A proline on one of the target's helices lay in the middle of the site, with the binder's side chains gathered around its ring. The target was the THUMP domain of a probable tRNA sulfurtransferase from Streptococcus pyogenes, and the binder was a nanobody. Every structure and binding effect here came from a model's predictions, and none should be taken as an experimental result.

The target sequence: QPIVEALKLVFGVQALSPVYKLEKSVPLLVTAVQDIMTSLYRDGLTFKIATKRSDHAFELDSRELNSLLGGAVFEVLPNIQAQMKHPDVTLKVEIRDEAAYISYEE

The starting nanobody: EVQLLESGGGEVQPGGSLRLSCAASGFTFSDSYMSWYRQAPGKQREWVSTINYRGAAFYAESVKGRFTISRDNAKNTLYLQMSSLRAEDTAVYYCAKVPRLTRTELDYSLSWGQGTLVTVKP

Backbone model:
């Protein structure tokens, strides 16, 4: 079952951000990135998607995931701007053997 | 209670077309994401296509250009128009409801129909 967890980082003062634990499925990843980015969006916001794959057997590789999920964000937020260097939001997607994990940094 | 019932499967020759339907009830269909999956004998269930609440469609590379997902919110029905069918498209096709990521959602897993068989003759 998916579990939403907040993590507190010990080294230095950092803001907490949720970590979403999801079943490994493309539609759920699409839903999640669209809902998260819509909730964060403000005019002028920049973003990037960073995918990590410890499960290399997942049906899409990191390049395919970045392309699909980036396109999904633009679909709901057509005026958002992607920015690879110093974006306002990095949306992290990690595909592991047991689950997918999504989190973000502002 | 989520209920999903697929129909429209059958036997078809290579290059043929079929239209699958999925009748949905037990949730607010117009707010949902819907997907099609398929499972060939001896293989893992694989993602085929997803449509979001706005009607935007996403496709697996293997079906892009041949399949069209659509929805009719007035009829609470999801569709998959399949064209240029190939032997490798033979599978049981499943309709799925995809949960939204919200503060009140407690179940982040897909809800599944029972499936409809599509057979493309070799």
């Amino acid at each position: 079952q998916p579990i939403v967890e907040a993590l507190k980082l010990v080294f230095g003062v950092q803001a907490l951000s949720p970590v979403y634990k999801l079943e490994k499925s493309v539609p759920l990843l699409v839903t999640a990135v669209q809902d998260i980015m819509t909730s964060l969006y403000r005019d002028g916001l920049t973003f990037k998607i960073a995918t990590k794959r410890s499960d290399h057997a997942f049906e899409l590789d990191s390049r395919e995931l970045n392309s699909l999920l980036g396109g999904a964000v633009f679909e709901v937020l057509p005026n958002i701007q992607a920015q690879m260097k110093h974006p306002d939001v990095t949306l992290k997607v990690e595909i592991r053997d047991e689950a997918a994990y999504i989190s973000y940094e502002e | 209670e989520v209920q999903l019932l697929e129909s429209g499967g059958g036997e078809v020759q290579p290059g043929g077309s079929l239209r699958l339907s999925c009748a949905a009830s037990g949730f607010t269909f117009s707010d949902s994401y819907m997907s099609w999956y398929r499972q060939a004998p001896g293989k893992q269930r694989e993602w085929v296509s997803t449509i979001n609440y706005r009607g935007a469609a996403f496709y697996a590379e293997s079906v892009k250009g041949r399949f069209t997902i659509s929805r009719d919110n007035a009829k609470n029905t999801l569709y998959l128009q399949m064209s240029s069918l190939r032997a490798e498209d033979t599978a049981v096709y499943y309709c799925a409801k995809v949960p939204r990521l919200t503060r009140t959602e407690l179940d982040y897993s897909l809800s599944w129909g029972q499936g409809t068989l599509v057979t493309v003759k070799p």

Residues were numbered sequentially along each chain, without an antibody numbering scheme, which made that proline the target's Pro27. The nanobody's framework and all three binding loops met there, while CDR2 also reached the target's Glu75 and CDR3 ran past its Asp35 and Tyr20. Each mutant was made from the best design so far and compared with it.

## Arg54→Ser

We began in CDR2 with Arg54→Ser, and the mutant was predicted to bind much more weakly. Arginine had formed a salt bridge with the target's Glu75, which a short, neutral serine could not replace. That was a plausible cause, but the mutant could not be placed reliably on the target, so its contacts were unknown.

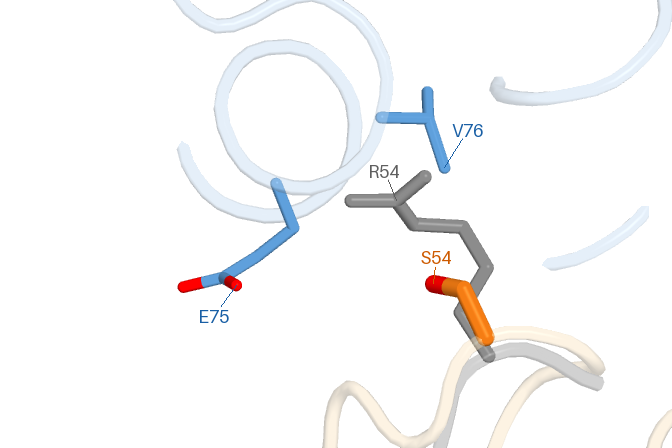
Arg54→Ser beside the target's Glu75 and Val76, with the old side chain in gray, the new one in orange and target residues in blue. Dashes in these pictures mark polar contacts in a single prediction; some don't hold up in repeat predictions, and the text doesn't count them.

## Ala56→Lys

Nearby, Ala56→Lys was expected to reduce affinity. Lysine rested against the target's Glu75, as alanine had, but it made no salt bridge, and the one from the binder's Arg54 disappeared. The added positive side chain may simply have disturbed an existing pairing.

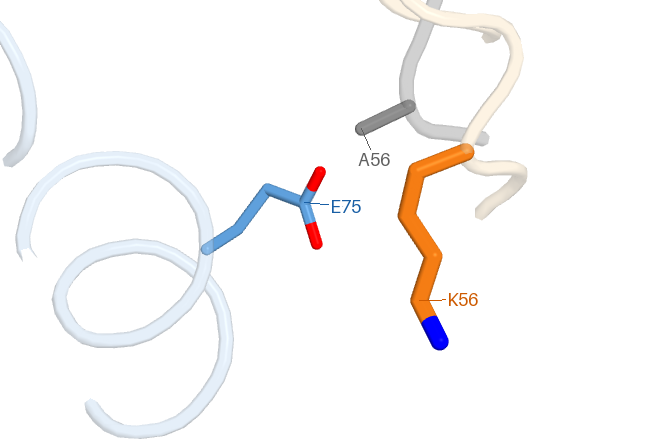
Ala56→Lys next to the target's Glu75.

## Leu101→Phe

In CDR3, Leu101→Phe gave a far better predicted binder. Leucine had nestled among the target's Tyr20, Ala32, Asp35 and Ile36, with a backbone hydrogen bond to Asp35. Phenylalanine kept all of this and also reached the target's Thr31 and Ile102. Although some contacts shifted elsewhere, the likeliest explanation was that the larger ring better filled a mostly nonpolar pocket between helix and strands. This mutant became the best design so far, and Phe101 was carried forward.

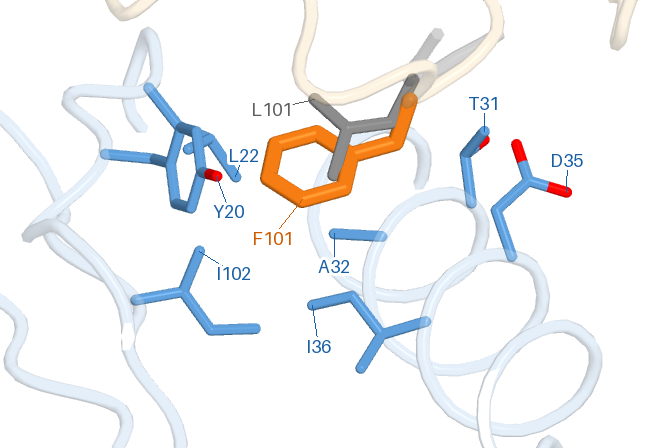
Leu101→Phe among the target's Tyr20, Thr31, Ala32, Asp35, Ile36 and Ile102.

## Ser109→Met

Further along CDR3, Ser109→Met was predicted to be harmful. Serine had sat against the target's Glu23, whereas methionine only grazed Glu23 and Leu28. Other parts of the loop lost contacts too, including Phe101 with the target's Ile102 and Asp107 with the target's Lys21. The longer side chain seemed to unsettle the loop.

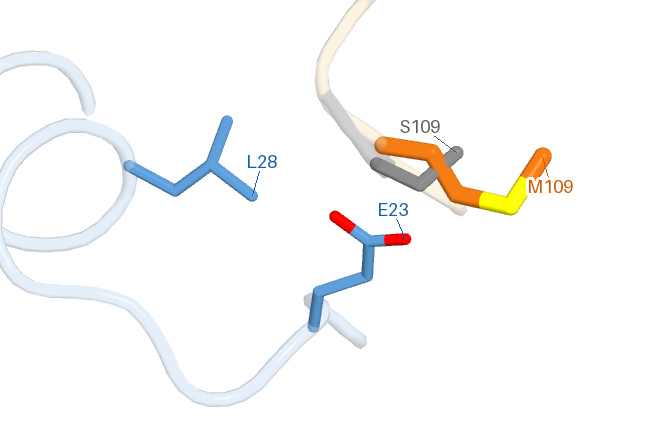
Ser109→Met with the target's Glu23 and Leu28.

## Tyr33→Asp

The CDR1 substitution Tyr33→Asp was expected to reduce affinity sharply. Tyrosine had leaned on the target's Thr31 and hydrogen-bonded to its Gln34. Aspartate formed a hydrogen bond to Thr31 instead, and Gln34 also lost its bond with the binder's Asn52. Apparently the new bond was a poor trade for the reach and surface of the ring.

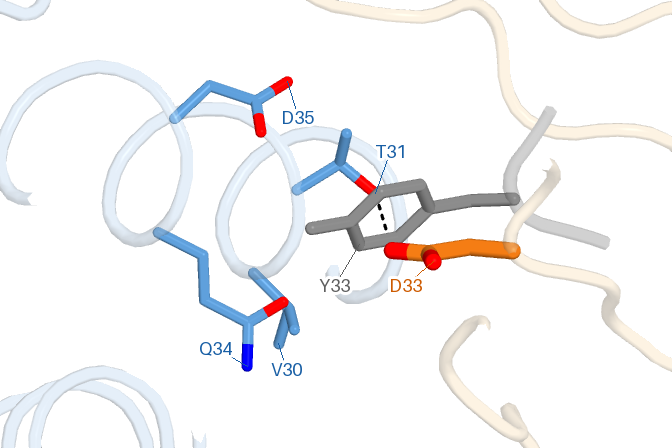
Tyr33→Asp near the target's Val30, Thr31, Gln34 and Asp35.

## Ser109→Gly

Back in CDR3, Ser109→Gly produced a much poorer predicted binder. Where serine had touched the target's Glu23, glycine made no lasting contact. The binder's Phe101 also exchanged the target's Ile36 and Ile102 for Leu22 and Leu28. With no side chain, glycine may have given the backbone enough freedom to disturb the seating of that ring.

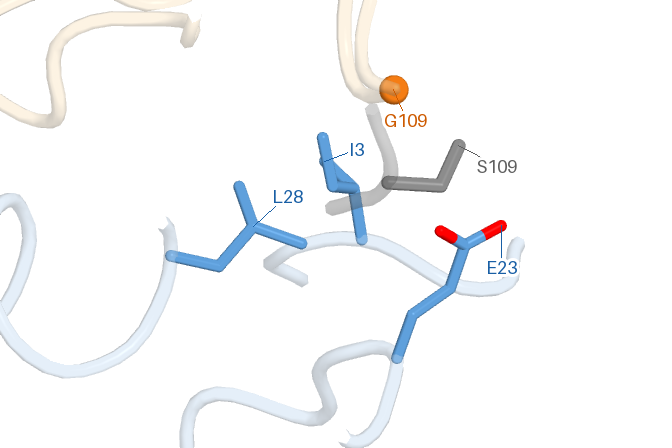
Ser109→Gly with the target's Ile3, Glu23 and Leu28.

## Arg103→Lys

With Arg103→Lys, also in CDR3, the nanobody was predicted to bind more weakly. Both side chains lay against the target's Tyr20 and Tyr104 and hydrogen-bonded to its Ser39 and Tyr104, so the local contacts did not explain the result. Farther away, the binder's Trp47 and Phe58 lost touch with the target's Leu68 and Glu75, respectively.

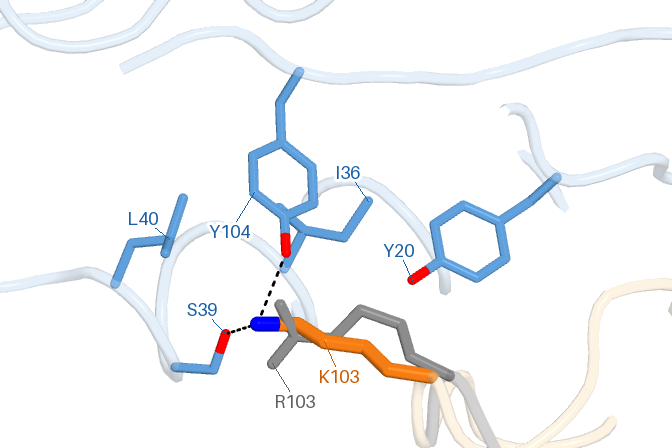
Arg103→Lys beside the target's Tyr20, Ser39 and Tyr104.

## Ser35→Ile

Ser35→Ile, in CDR1, was predicted to be very harmful. Serine had sat directly against the target's Pro27, in a space shared with the binder's Tyr37, Trp47 and Thr50. No dependable binding arrangement emerged for the mutant, so I could only infer that a bulky, branched side chain left too little room for the proline.

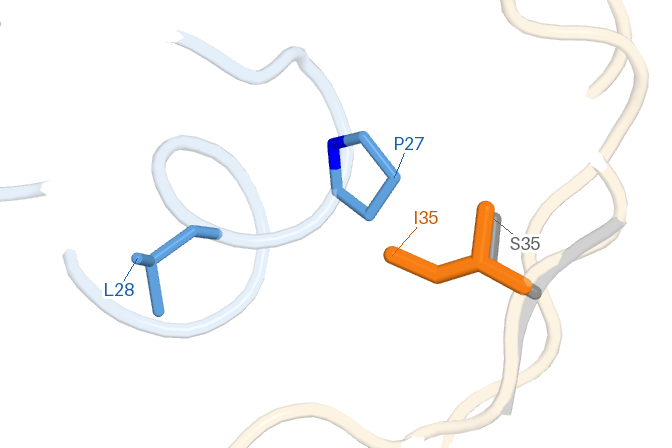
Ser35→Ile near the target's Pro27 and Leu28, with the mutant laid onto the earlier design's pose.

## Tyr33→Ser

The Tyr33→Ser mutant was a far poorer predicted binder. Serine merely brushed the target's Thr31 and lacked tyrosine's hydrogen bond to Gln34, while the binder's Asn52 lost its bond to the target's Glu75. A neutral replacement had now fared badly, like the acidic one, suggesting that the loss of the long aromatic side chain was their shared problem.

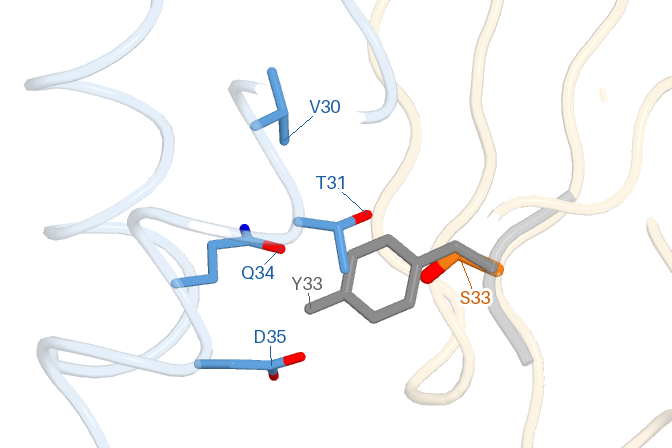
Tyr33→Ser facing the target's Val30, Thr31, Gln34 and Asp35.

## Leu110→Ile

Toward the end of CDR3, Leu110→Ile was expected to reduce affinity greatly. Leucine had touched the target's Glu23, Ser25 and Leu28 and made a backbone hydrogen bond to Glu23. Isoleucine retained only the contact with Leu28. Since the two side chains were the same size, shape was the likely issue: branching next to the backbone may have kept this segment from lying close to the target.

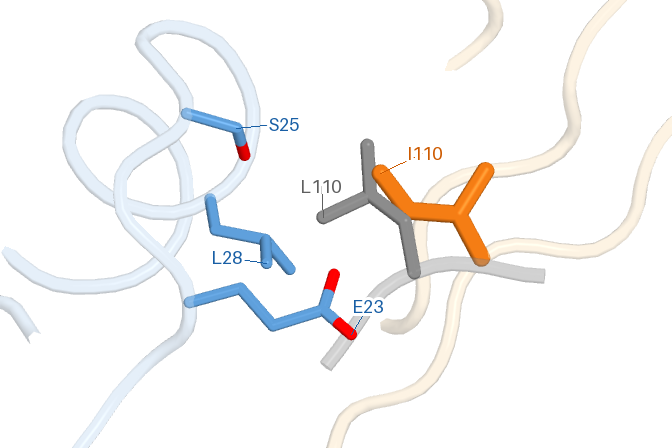
Leu110→Ile beside the target's Glu23, Ser25 and Leu28.

## Leu110→Thr

At the same position, the Leu110→Thr mutant was predicted to bind far more weakly. Its placement was too uncertain to tell what became of leucine's contacts. Threonine shared isoleucine's early branch and offered less nonpolar surface, which fitted the idea that this spot suited leucine's shape.

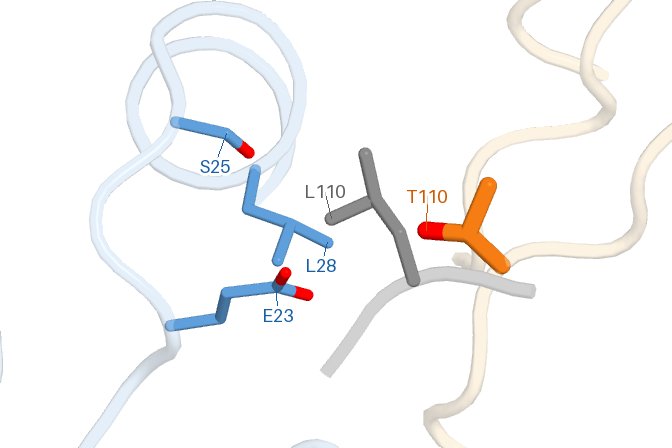
Leu110→Thr with the target's Glu23, Ser25 and Leu28.

## Phe101→Tyr

Adding a hydroxyl through Phe101→Tyr was predicted to be strongly harmful. Tyrosine gained a hydrogen bond to the target's Tyr20 but gave up phenylalanine's contacts with Thr31 and Ile102. Meanwhile, the binder's Arg103 stopped packing against the target's Tyr20 and Tyr104 and lost its bond to Ser39. Accommodating a polar tip in this pocket probably displaced both the ring and its neighbor, at a cost the new bond did not repay.

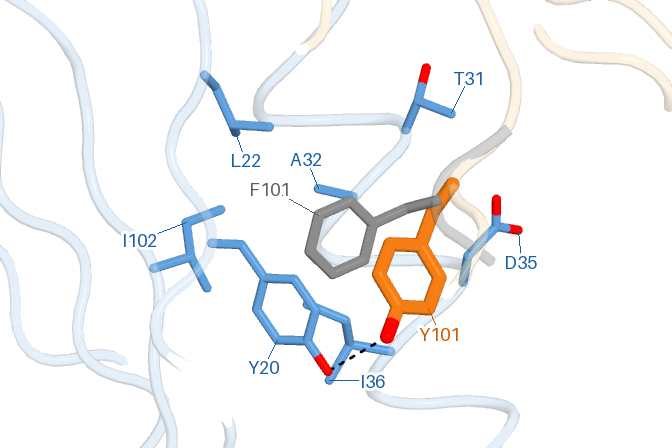
Phe101→Tyr among the target's Tyr20, Thr31, Ala32, Asp35, Ile36 and Ile102.

## Arg100→Tyr

One residue earlier in CDR3, Arg100→Tyr made a much poorer predicted binder. Arginine had formed a salt bridge with the target's Asp35, and an uncharged tyrosine could not do so. The missing charge was a reasonable suspect, although there was no trustworthy model of the mutant complex to check it against.

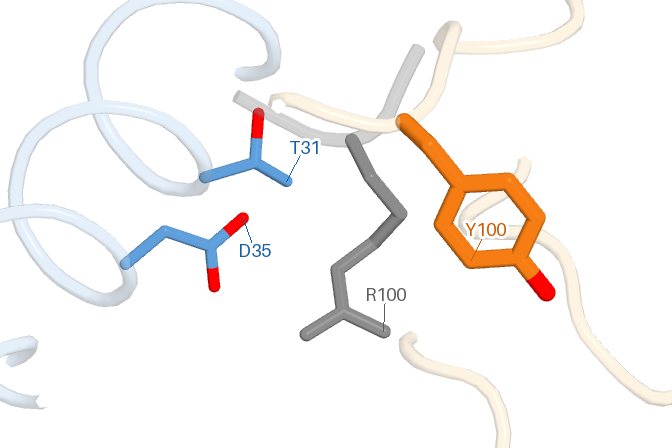
Arg100→Tyr near the target's Thr31 and Asp35.

## Arg103→Trp

Arg103→Trp was predicted to be harmless, leaving affinity about the same. Tryptophan kept the hydrogen bond to the target's Tyr104, lost the one to Ser39, and lay against Asp35, Ile36 and Ser39 instead of Tyr20 and Tyr104. The new contacts seemed to balance the old ones. Taken with the lysine mutant, this suggested that positive charge was not what mattered here. The best design so far kept Arg103.

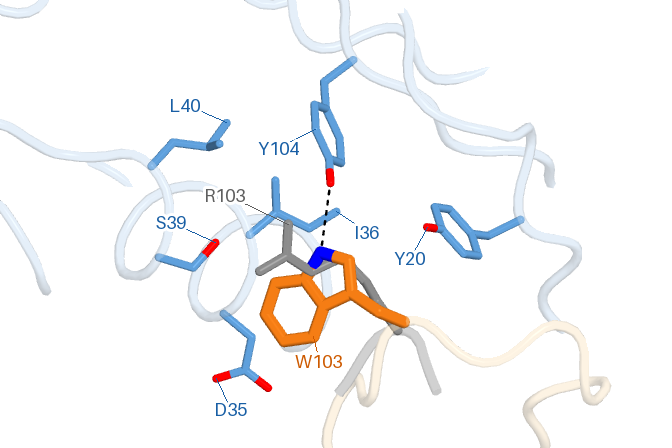
Arg103→Trp with the target's Tyr20, Asp35, Ile36, Ser39 and Tyr104.

## Val98→Leu

Near the start of CDR3, Val98→Leu was expected to reduce affinity by a large margin. Valine had touched the target's Pro27 and Leu28, but leucine touched only Pro27, and the binder's Ser35 and Tyr37 both lost contact with that proline. The extra length may have pushed the target away from the surface that cradled it.

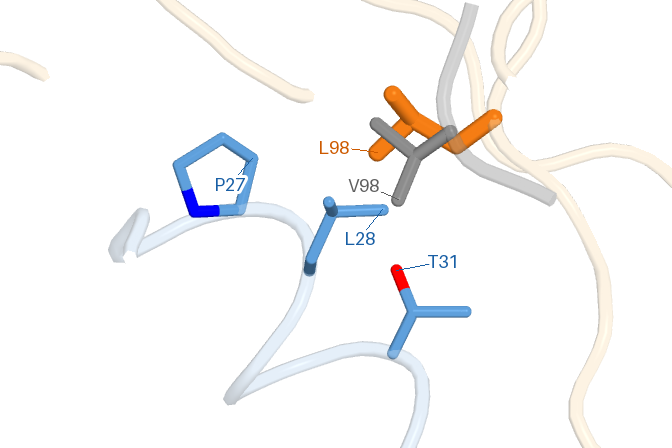
Val98→Leu beside the target's Pro27, Leu28 and Thr31.

## Ser35→Ala

In CDR1, Ser35→Ala was expected to enhance affinity, and the substitution was kept. Alanine sat against the target's Pro27 just as serine had, and the binder's Phe58 regained a contact with the target's Leu68. Those contacts explained little on their own. Considering isoleucine as well, my reading was that the proline ring preferred a neighbor that was both small and nonpolar.

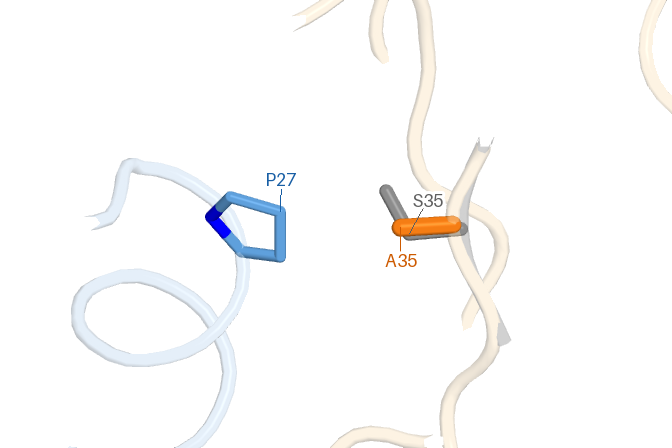
Ser35→Ala against the target's Pro27.

## What the target asked of a binder

The best design overall carried Leu101→Phe and Ser35→Ala. It was predicted to bind far more tightly than the starting nanobody, and its interface was modelled with confidence.

Its sequence: EVQLLESGGGEVQPGGSLRLSCAASGFTFSDSYMAWYRQAPGKQREWVSTINYRGAAFYAESVKGRFTISRDNAKNTLYLQMSSLRAEDTAVYYCAKVPRFTRTELDYSLSWGQGTLVTVKP

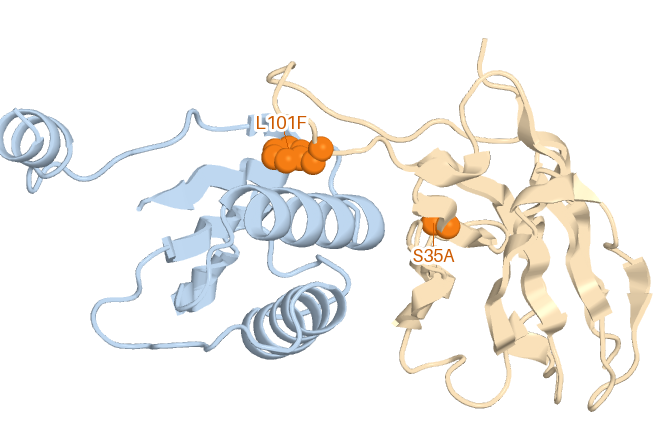
The whole final complex, with the target in pale blue, the binder in pale orange and the side chains from Ser35→Ala and Leu101→Phe as orange spheres.

So what did the predictions favor? Around the target's Pro27, they favored a snug cradle, with a small nonpolar Ala35 and a compact Val98 alongside the binder's Tyr37, Trp47 and Thr50. In the pocket lined by the target's Tyr20, Ala32, Ile36 and Ile102, they favored a plain aromatic ring at binder position 101.

The preferred design also paired the binder's Arg54 and Arg100 with the target's acidic Glu75 and Asp35, and used the long side chain of Tyr33 to reach the target's Gln34. Beside the target's Glu23, the predictions favored serine at binder position 109 and leucine at 110. Position 103 allowed some choice, accepting arginine or tryptophan, though lysine fared worse.

The changes to avoid, on these predictions, were removing the salt-bridging arginines, adding lysine at 56, shortening Tyr33, putting methionine or glycine at 109, and branching close to the backbone at 110. In the two closely packed regions, the predictions favored keeping a hydroxyl off the ring at 101 and keeping extra bulk away from the target's proline.